# Editing a minibinder against FMN reductase (NADPH)

The target was FMN reductase (NADPH): MPKLLALTGSPSAQSRTAVVADHVLRRLSHSGFETAHLAVRDLPAADLLAARRGEPEIRRALEAVAEADGLVIATPVYKASYTGLLKAFLDLLPQDGLAGKTILPLATGGSLAHVLTIDYALRPVLAALGARHVTAGRFVLDSSVERGAGPDRLRPEAELDLYQAVDEFSDALRVSGAAALSPAP

The starting minibinder was: GGEVLAVLERLFRHKKTGALLLVIFAAVPNPDDPDAYDVEIWGFDVATGELALVYRQPGVPFSVPKRAALRRRADATERILRFYHFELIAERS

The predicted pose of the binder on its target:
């Protein structure tokens, strides 16, 4: 049974990025995958920024990535890019630390002006870490995430679109995903 | 900002939501090298009016024709946006 890990780069526990990641994990869990969520904000900040790979919480996080067959990497867009918080964790991965993994990249933001962030900012870093099976992913508008007194929801069109990307990711996992990569920019 | 040496604009529509995204490809002077230009890619969200720089390729030598450089980026961007279910509906330069 493939192990799947969502890796989220938002500094806020109440971020729309976390809502999107949770929706993805629920669909994957219903499809029978073993799922877990690693929020980088939960790691001890001083150890993370000092690159203390041996500290227990940092070591466990790196081991979780190493053991995962697939990753859902989700980030809000900050300054045309993924967050610095996410990068601080990615910097701790070993050389080729994403080799052999199937990856679903997700970005959230307040404007469609940032829809290309995955391809122009995130995907090159993933490739440098050895990723060869990165699916198309999705940019999700913050306005598609409805927050209120009840459970957080996605607007129906955004949810269906996101689930298409999740299903493509699931299919890529089953075939070891060689053909699922987006074109380079 | 500043002088624009060439521009190419492409308008995209999301196939499911109808949302409009204008992508602007511009050749601008390189501030550090008078023998080169930069290629910039900007996203413009038509509904909100937000404009943001997405990517900059600095230091393209003037021996590379500006229109060719912009078109190369525009064609690659169109391929990317098709994966996100956008379709090209208009272009101007």
């Amino acid at each position: 049974m493939p192990k799947l890990l969502a890796l989220t780069g938002s500094p806020s526990a109440q971020s729309r990025t976390a809502v999107v990641a949770d929706h993805v994990l629920r669909r994957l869990s219903h499809s029978g995958f073993e799922t877990a969520h690693l929020a980088v904000r939960d790691l001890p900040a001083a150890d993370l920024l000092a690159a203390r790979r041996g500290e227990p919480e940092i070591r466990r996080a790196l081991e979780a990535v190493a053991e995962a067959d697939g990753l859902v990497i989700a980030t809000p867009v900050y300054k045309a890019s993924y967050t610095g918080l996410l990068k601080a964790f990615l910097d701790l991965l070993p050389q080729d630390g994403l080799a052999g993994k199937t990856i679903l990249p997700l970005a959230t933001g307040g404007s469609l002006a940032h829809v290309l962030t995955i391809d122009y900012a995130l995907r090159p870093v993933l490739a440098a870490l050895g990723a060869r099976h990165v699916t198309a992913g999705r940019f999700v508008l913050d306005s598609s995430v409805e927050r209120g007194a009840g459970p957080d929801r996605l607007r129906p069109e955004a949810e269906l679109d996101l689930y298409q990307a999740v299903d493509e990711f699931s299919d890529a996992l089953r075939v070891s995903g060689a053909a699922a990569l987006s074109p380079a920019p | 900002g500043g002088e624009v040496l060439a521009v190419l604009e492409r308008l995209f529509r999301h196939k499911k939501t109808g949302a409009l995204l204008l992508v602007i490809f511009a050749a601008v002077p390189n501030p550090d090298d008078p023998d080169a230009y930069d290629v910039e890619i900007w996203g413009f969200d038509v509904a909100t009016g937000e404009l943001a720089l997405v990517y900059r390729q600095p230091g393209v030598p003037f021996s590379v024709p500006k229109r060719a450089a912009l078109r190369r980026r525009a064609d690659a961007t169109e391929r990317i946006l098709r994966f996100y279910h956008f379709e090209l509906i208009a272009e101007r330069s």

All structures and binding effects here were predicted by computation, and none was measured.

## The binder's helix and the loop after it

Candidate 1 combined F44I, T77M and H85Y and was predicted to bind far more weakly than the start. Binder Thr77 had hydrogen-bonded to target Tyr120, and binder His85 to target Arg138 and Gln164, while the binder's Phe44 was only peripheral. Larger side chains may have disrupted those bonds, but the variant could not be placed reliably. The start remained the running best.

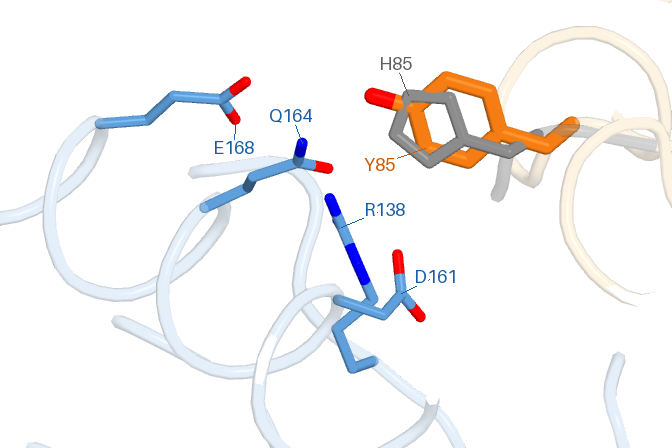
H85Y near target Arg138, Asp161 and Gln164, with the old side chain gray, the new one orange and target residues blue. Throughout, dashed lines are the polar contacts of just the one model drawn; some don't hold up in repeat predictions, and the text doesn't count them.

Candidate 2 carried T48N, I80K, Y84F and F86W, and predicted affinity fell sharply. Binder Ile80 had rested against target Leu116 and Asp119, and binder Tyr84 had hydrogen-bonded to target Asp119 and the Ala136 backbone. Putting a charge beside a leucine and removing the tyrosine hydroxyl were both plausible costs, although no trustworthy complex emerged to confirm either.

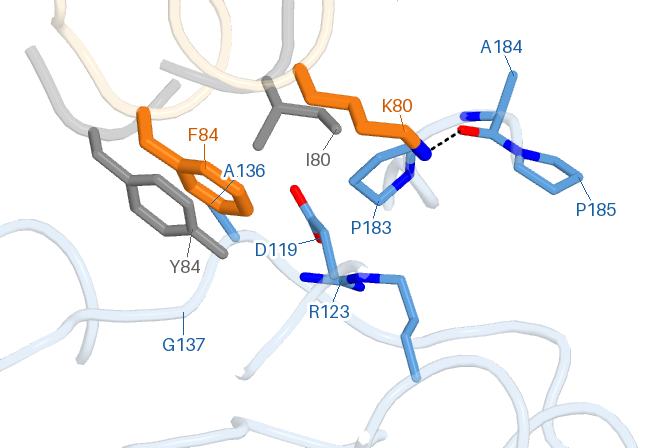
Y84F and I80K with target Asp119, Arg123, Ala136 and Gly137.

Candidate 3, with A19L, R73Y, A76Y and F83R, was predicted to bind more tightly and became the running best. Binder Leu19 reached target Leu112, which alanine had only grazed. Both new tyrosines settled against target Tyr120, and binder Arg83 kept the phenylalanine's contact with target Ala136. Added nonpolar and aromatic contact probably explained the gain, though no single edit could be credited.

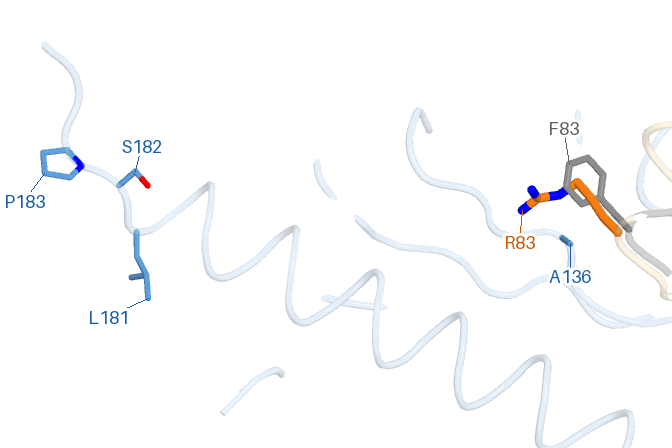
F83R with target Ala136, Leu181, Ser182 and Pro183.

## The sheet and helix around the target's nonpolar patch

Candidate 4 introduced L21S, E50T and H85K and was predicted to bind worse than the running best. Serine gave up most of binder Leu21's contact with target Leu112, and binder Thr50 no longer reached target Ser111. Binder Lys85 traded the histidine's hydrogen bonds for a positive charge against target Arg138, a likely source of repulsion.

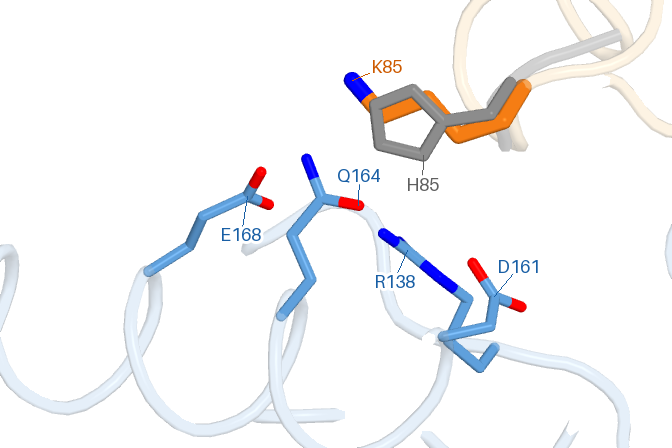
H85K with target Arg138, Asp161, Gln164 and Glu168.

In candidate 5, V4P, P29A, Y76H and A90G were predicted to be tolerated, with about the same binding, and were not kept. Only binder position 76 had steady contact with the target, and histidine there merely brushed target Tyr120. The tyrosine therefore seemed dispensable in this arrangement.

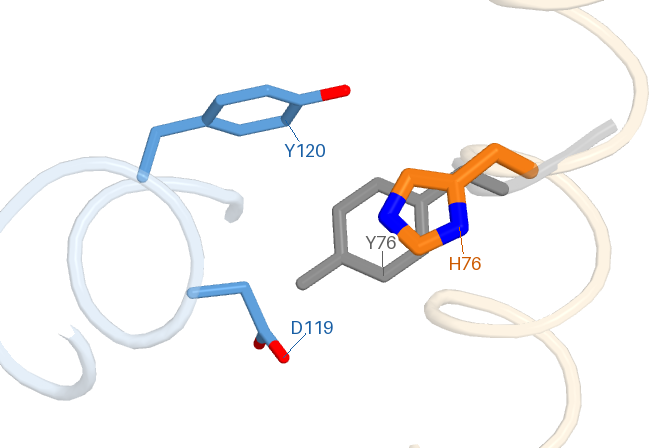
Y76H beside target Asp119 and Tyr120.

Candidate 6 brought together L19E, A52L, I80F and Y84F, which were expected to hurt badly. The set put a carboxylate where binder Leu19 had met target Leu112, enlarged the side chain facing target Leu116, and again removed binder Tyr84's hydroxyl. With no dependable model of the complex, any of these remained a possible cause.

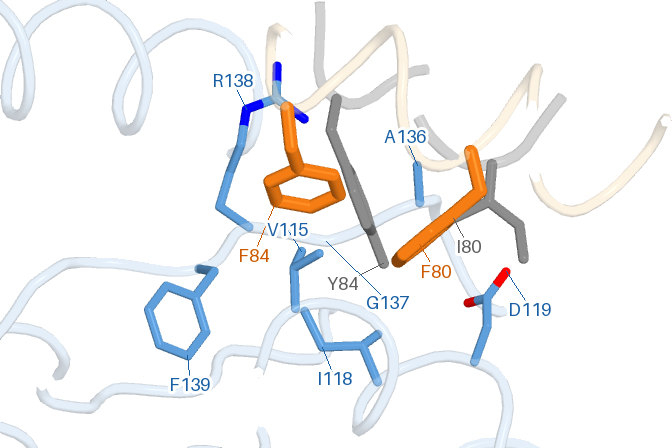
Y84F and I80F with target Val115, Asp119, Ala136 and Gly137.

With D45Y, T77M and H85D, candidate 7 showed a large decrease in predicted affinity. Each edit replaced a hydrogen-bonding residue, including binder Asp45, which had engaged the backbone of target Leu112. An aspartate near target Arg138 might have looked attractive, but the binder found no convincing placement. T77M had now appeared in two heavy losses, though never alone.

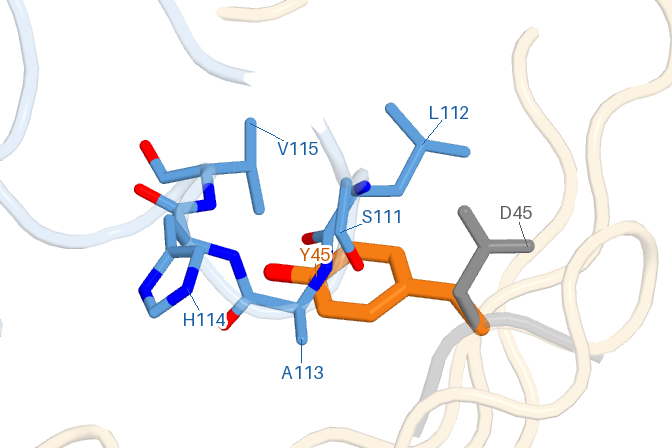
D45Y, with the variant laid onto the earlier design's pose, near target Ser111, Leu112 and Ala113.

Candidate 8, carrying L20P, I41Y and I80V, was predicted to bind much worse. Locally little looked amiss: binder Tyr41 touched target Leu116 as well as Tyr120, and binder Val80 kept the isoleucine's partners. Elsewhere, binder Tyr76 left target Tyr120, and the helix lost packing and a hydrogen bond at target Ala136. Proline lacks the amide hydrogen used in strand pairing, so it may have distorted the sheet that supported the helix.

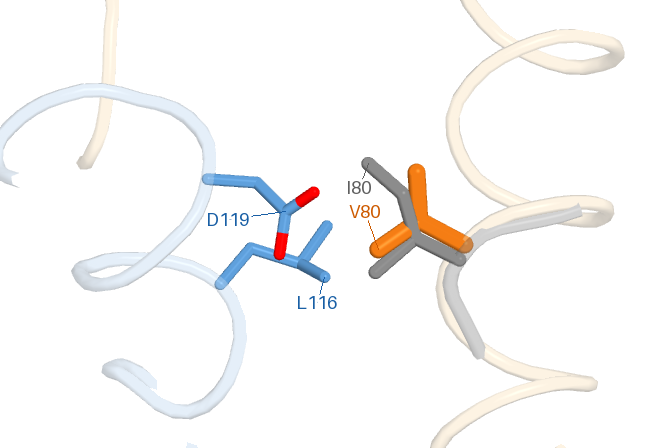
I80V with target Leu116 and Asp119.

Candidate 9 made the single edit V54S, and predicted affinity increased greatly, making it the running best. Binder Val54 had lain against target Leu116 and Tyr120, yet serine made no lasting contact. Instead, the whole binder shifted. Its Leu19, Leu21 and Asp45 gave up interactions with target Leu112, its His14 moved onto that leucine, and its Leu21 and Ala52 met target Ala113. The valine may have propped the sheet away from a better fit, so a residue that touched the target was not necessarily helping.

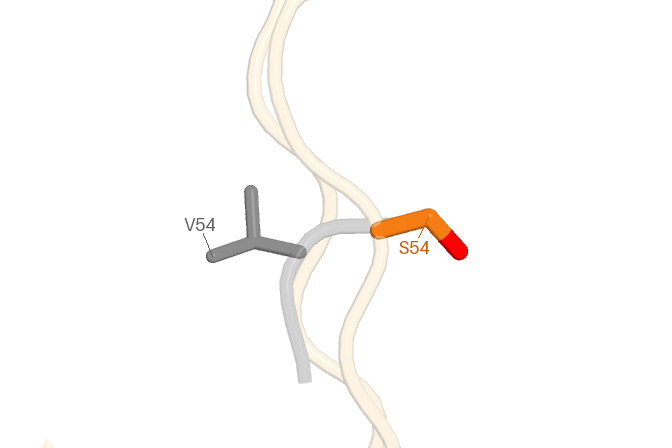
V54S, with the old binder laid onto the new pose and no target residue close enough to be drawn.

In candidate 10, K16R, I41F, L53E and F86H were predicted to be severely damaging. In the shifted arrangement, binder Leu53 had covered target Leu116 and Tyr120, binder Ile41 had adjoined the same tyrosine, and binder Phe86 had met target Leu112. The new contacts were too uncertain to read. Burying glutamate in that greasy patch would be costly, though crowding by the phenylalanine or the histidine's polarity could also have contributed.

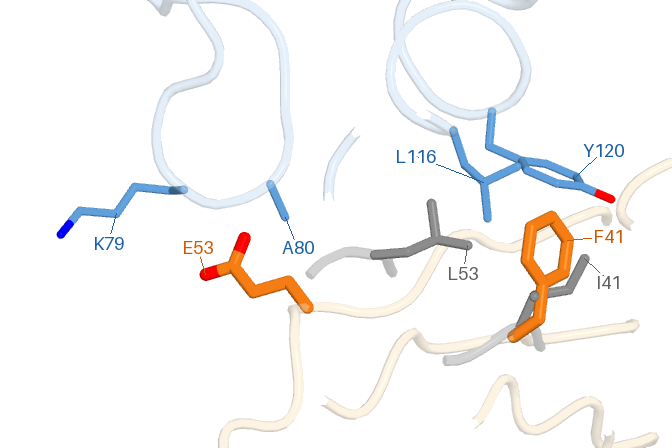
L53E and I41F, with the variant laid onto the earlier design's pose, near target Ala80, Leu116 and Tyr120.

Candidate 11 tried H14Y, L19S, Y73M and L81W and was predicted to bind far more weakly. The original binder residues had contacted target Leu112, Ala113, Tyr120 and Leu116, respectively, so much of the interface was disturbed at once. Tryptophan may have been too bulky and serine too polar, but no reliable structure was available to separate the effects.

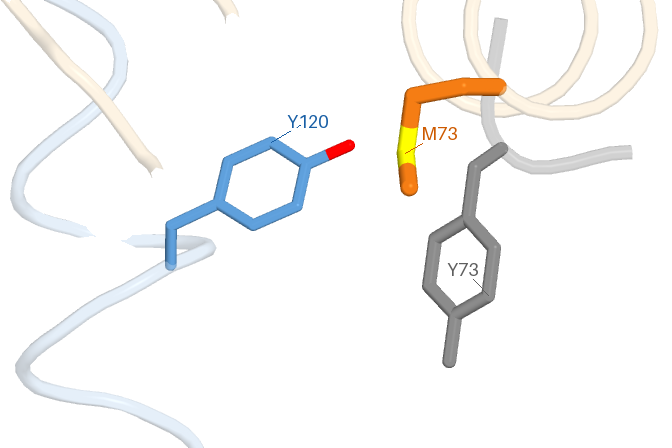
Y73M beside target Tyr120.

Candidate 12 contained L21F, D45V and A52N, and its predicted affinity decreased. Binder Phe21 and Asn52 both stayed against target Ala113. The asparagine hydrogen-bonded to that residue's backbone, whereas binder Ala52 had bonded through its own backbone to target His114. Meanwhile binder Leu53 lost target Leu116, and binder Phe86 lost target Leu112, suggesting that extra bulk had levered nearby nonpolar contacts apart.

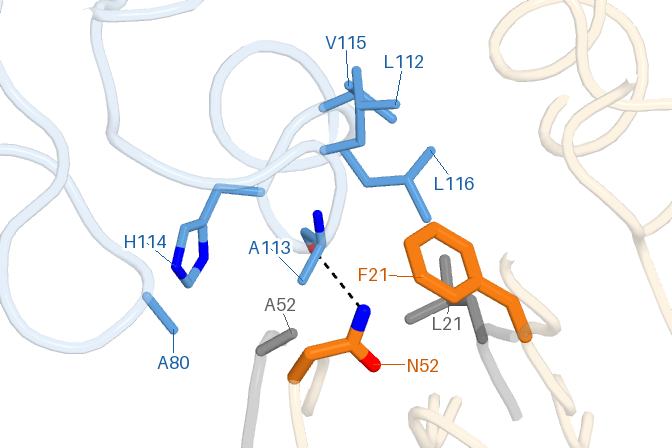
A52N and L21F with target Leu112, Ala113, His114 and Leu116.

Candidate 13, with G43A, L53V and A69R, was predicted to bind better and took over as the running best. Binder Ala43 came just within reach of target Leu116, binder Val53 retained target Leu116 and Tyr120, and binder Arg69 made no persistent contact. These small differences hardly explained the gain. Replacing a flexible glycine and adding a strand-favoring valine may have steadied the sheet.

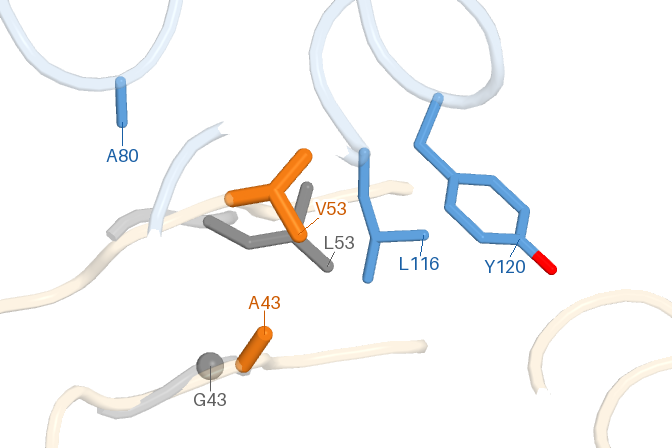
L53V and G43A with target Ala80, Leu116 and Tyr120.

## The helix face along target Asp119 and Arg138

The edits in candidate 14, R72Y, Y76R, L81M and F86N, were expected to hurt greatly. By then binder Tyr76 was well embedded, hydrogen-bonding to target Asp119 and lying against target Tyr120, Ala184 and Pro185. Arginine could in principle pair with the aspartate, but it would not reproduce the ring's shape. The set also removed binder Phe86's ring from target Leu112. Either loss might have mattered, and the variant's position on the target remained unresolved.

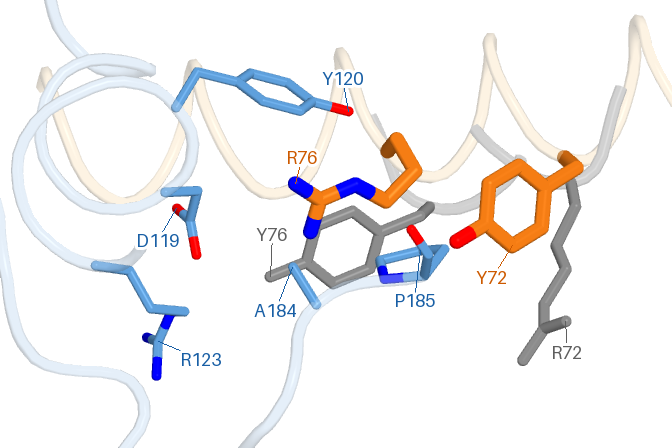
Y76R and R72Y, with the variant laid onto the earlier design's pose, near target Asp119, Tyr120 and Pro185.

Candidate 15 tested R83E alone, which left predicted affinity essentially unchanged and was not carried forward. Binder Arg83 had sat near the like charge of target Arg138. Glutamate removed that pairing but only skimmed the arginine, while binder Tyr73 and Tyr76 lost target Pro185 and Ala184, respectively. Either charge mattered little here, or the effects cancelled.

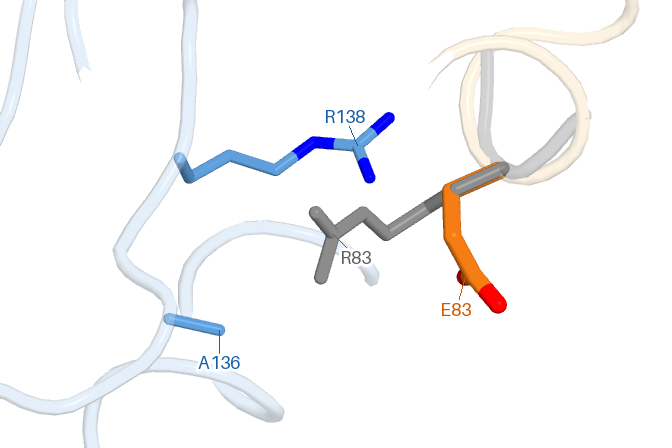
R83E with target Ala136 and Arg138.

## The strand from target Ala113 to Pro124

Candidate 16 combined L22A, A52V, V53L and Y73F and was predicted to bind about as well as the running best, which stayed in place. Binder Leu53 and Phe73 kept their predecessors' partners, and binder Val52 touched target Ala113 and His114 without the earlier backbone hydrogen bond. Binder Gln57 gained a bond to the backbone of target Pro185, while binder Tyr55 lost target Pro124. Leucine's uneventful return cautioned against crediting valine alone for candidate 13.

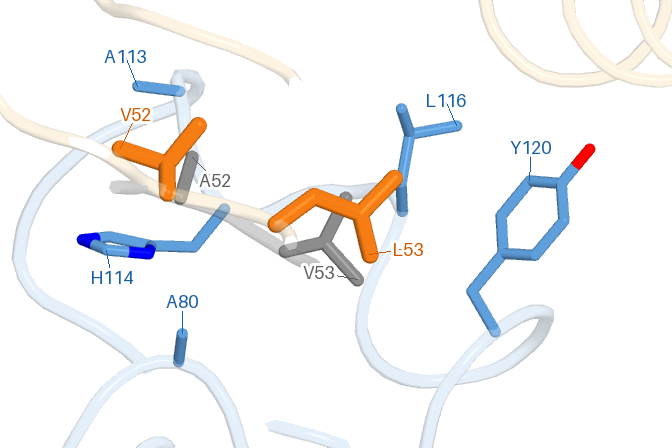
A52V and V53L with target Ala113, His114, Leu116 and Tyr120.

Candidate 17 made only Y55I and was predicted to bind more weakly, so the tyrosine stayed. Binder Tyr55 had spanned target Tyr120 and Pro124, whereas isoleucine reached only the former. Binder Glu50 gained a hydrogen bond to target His114, but binder Ala52 lost its own, and binder Leu19 and Tyr73 came away from target Ala113 and Tyr120. Since candidate 16 had lost the proline contact without a net penalty, this wider loosening seemed the likelier cause.

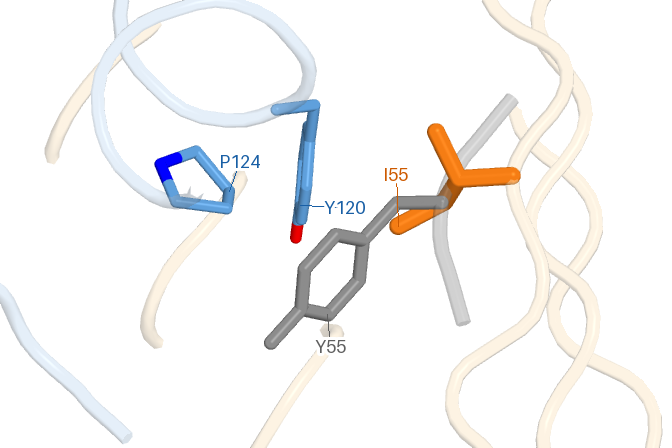
Y55I with target Tyr120 and Pro124.

## The interface as a whole

The best design overall was candidate 13, predicted to bind far more tightly than the start. It carried A19L, G43A, L53V, V54S, A69R, R73Y, A76Y and F83R.

Its sequence was: GGEVLAVLERLFRHKKTGLLLLVIFAAVPNPDDPDAYDVEIWAFDVATGELAVSYRQPGVPFSVPKRARLRRYADYTERILRRYHFELIAERS

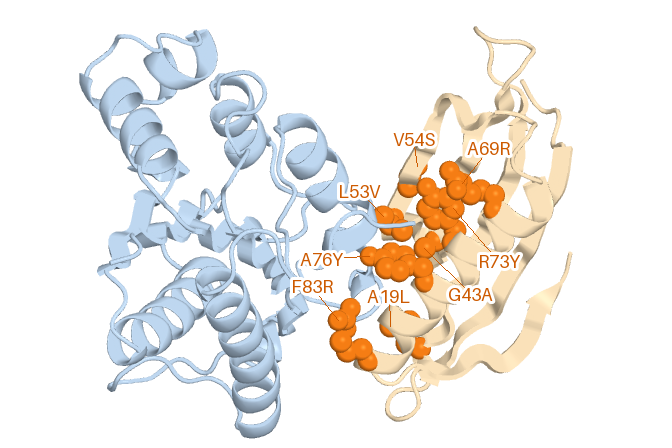
The whole final complex, with the target pale blue, the binder pale orange and side chains that differ from the start as orange spheres.

The predictions favored a closely fitted, largely nonpolar surface around target Leu116 and Tyr120. The binder supplied medium-sized aliphatic side chains at 41, 53, 80 and 81, aromatic rings at 55, 73 and 76, and a hydrogen-bonding threonine at 77. Valine or leucine appeared acceptable at 53, and tyrosine or phenylalanine at 73. Around this center, binder His14 and Phe86 covered target Leu112, and binder Leu19, Leu21 and Ala52 enclosed target Ala113. Binder Tyr76 hydrogen-bonded to target Asp119, and binder Tyr84 to the backbone of target Phe139.

The clearest predicted preferences came from single binder edits: serine over valine at 54, tyrosine over isoleucine at 55, and little to choose between arginine and glutamate at 83. Less certainly, because those edits came in groups, the predictions disfavored charges or much larger side chains against the nonpolar patch, proline within an interface strand, and removal of the helix's hydrogen-bonding hydroxyls once they were engaged with the target.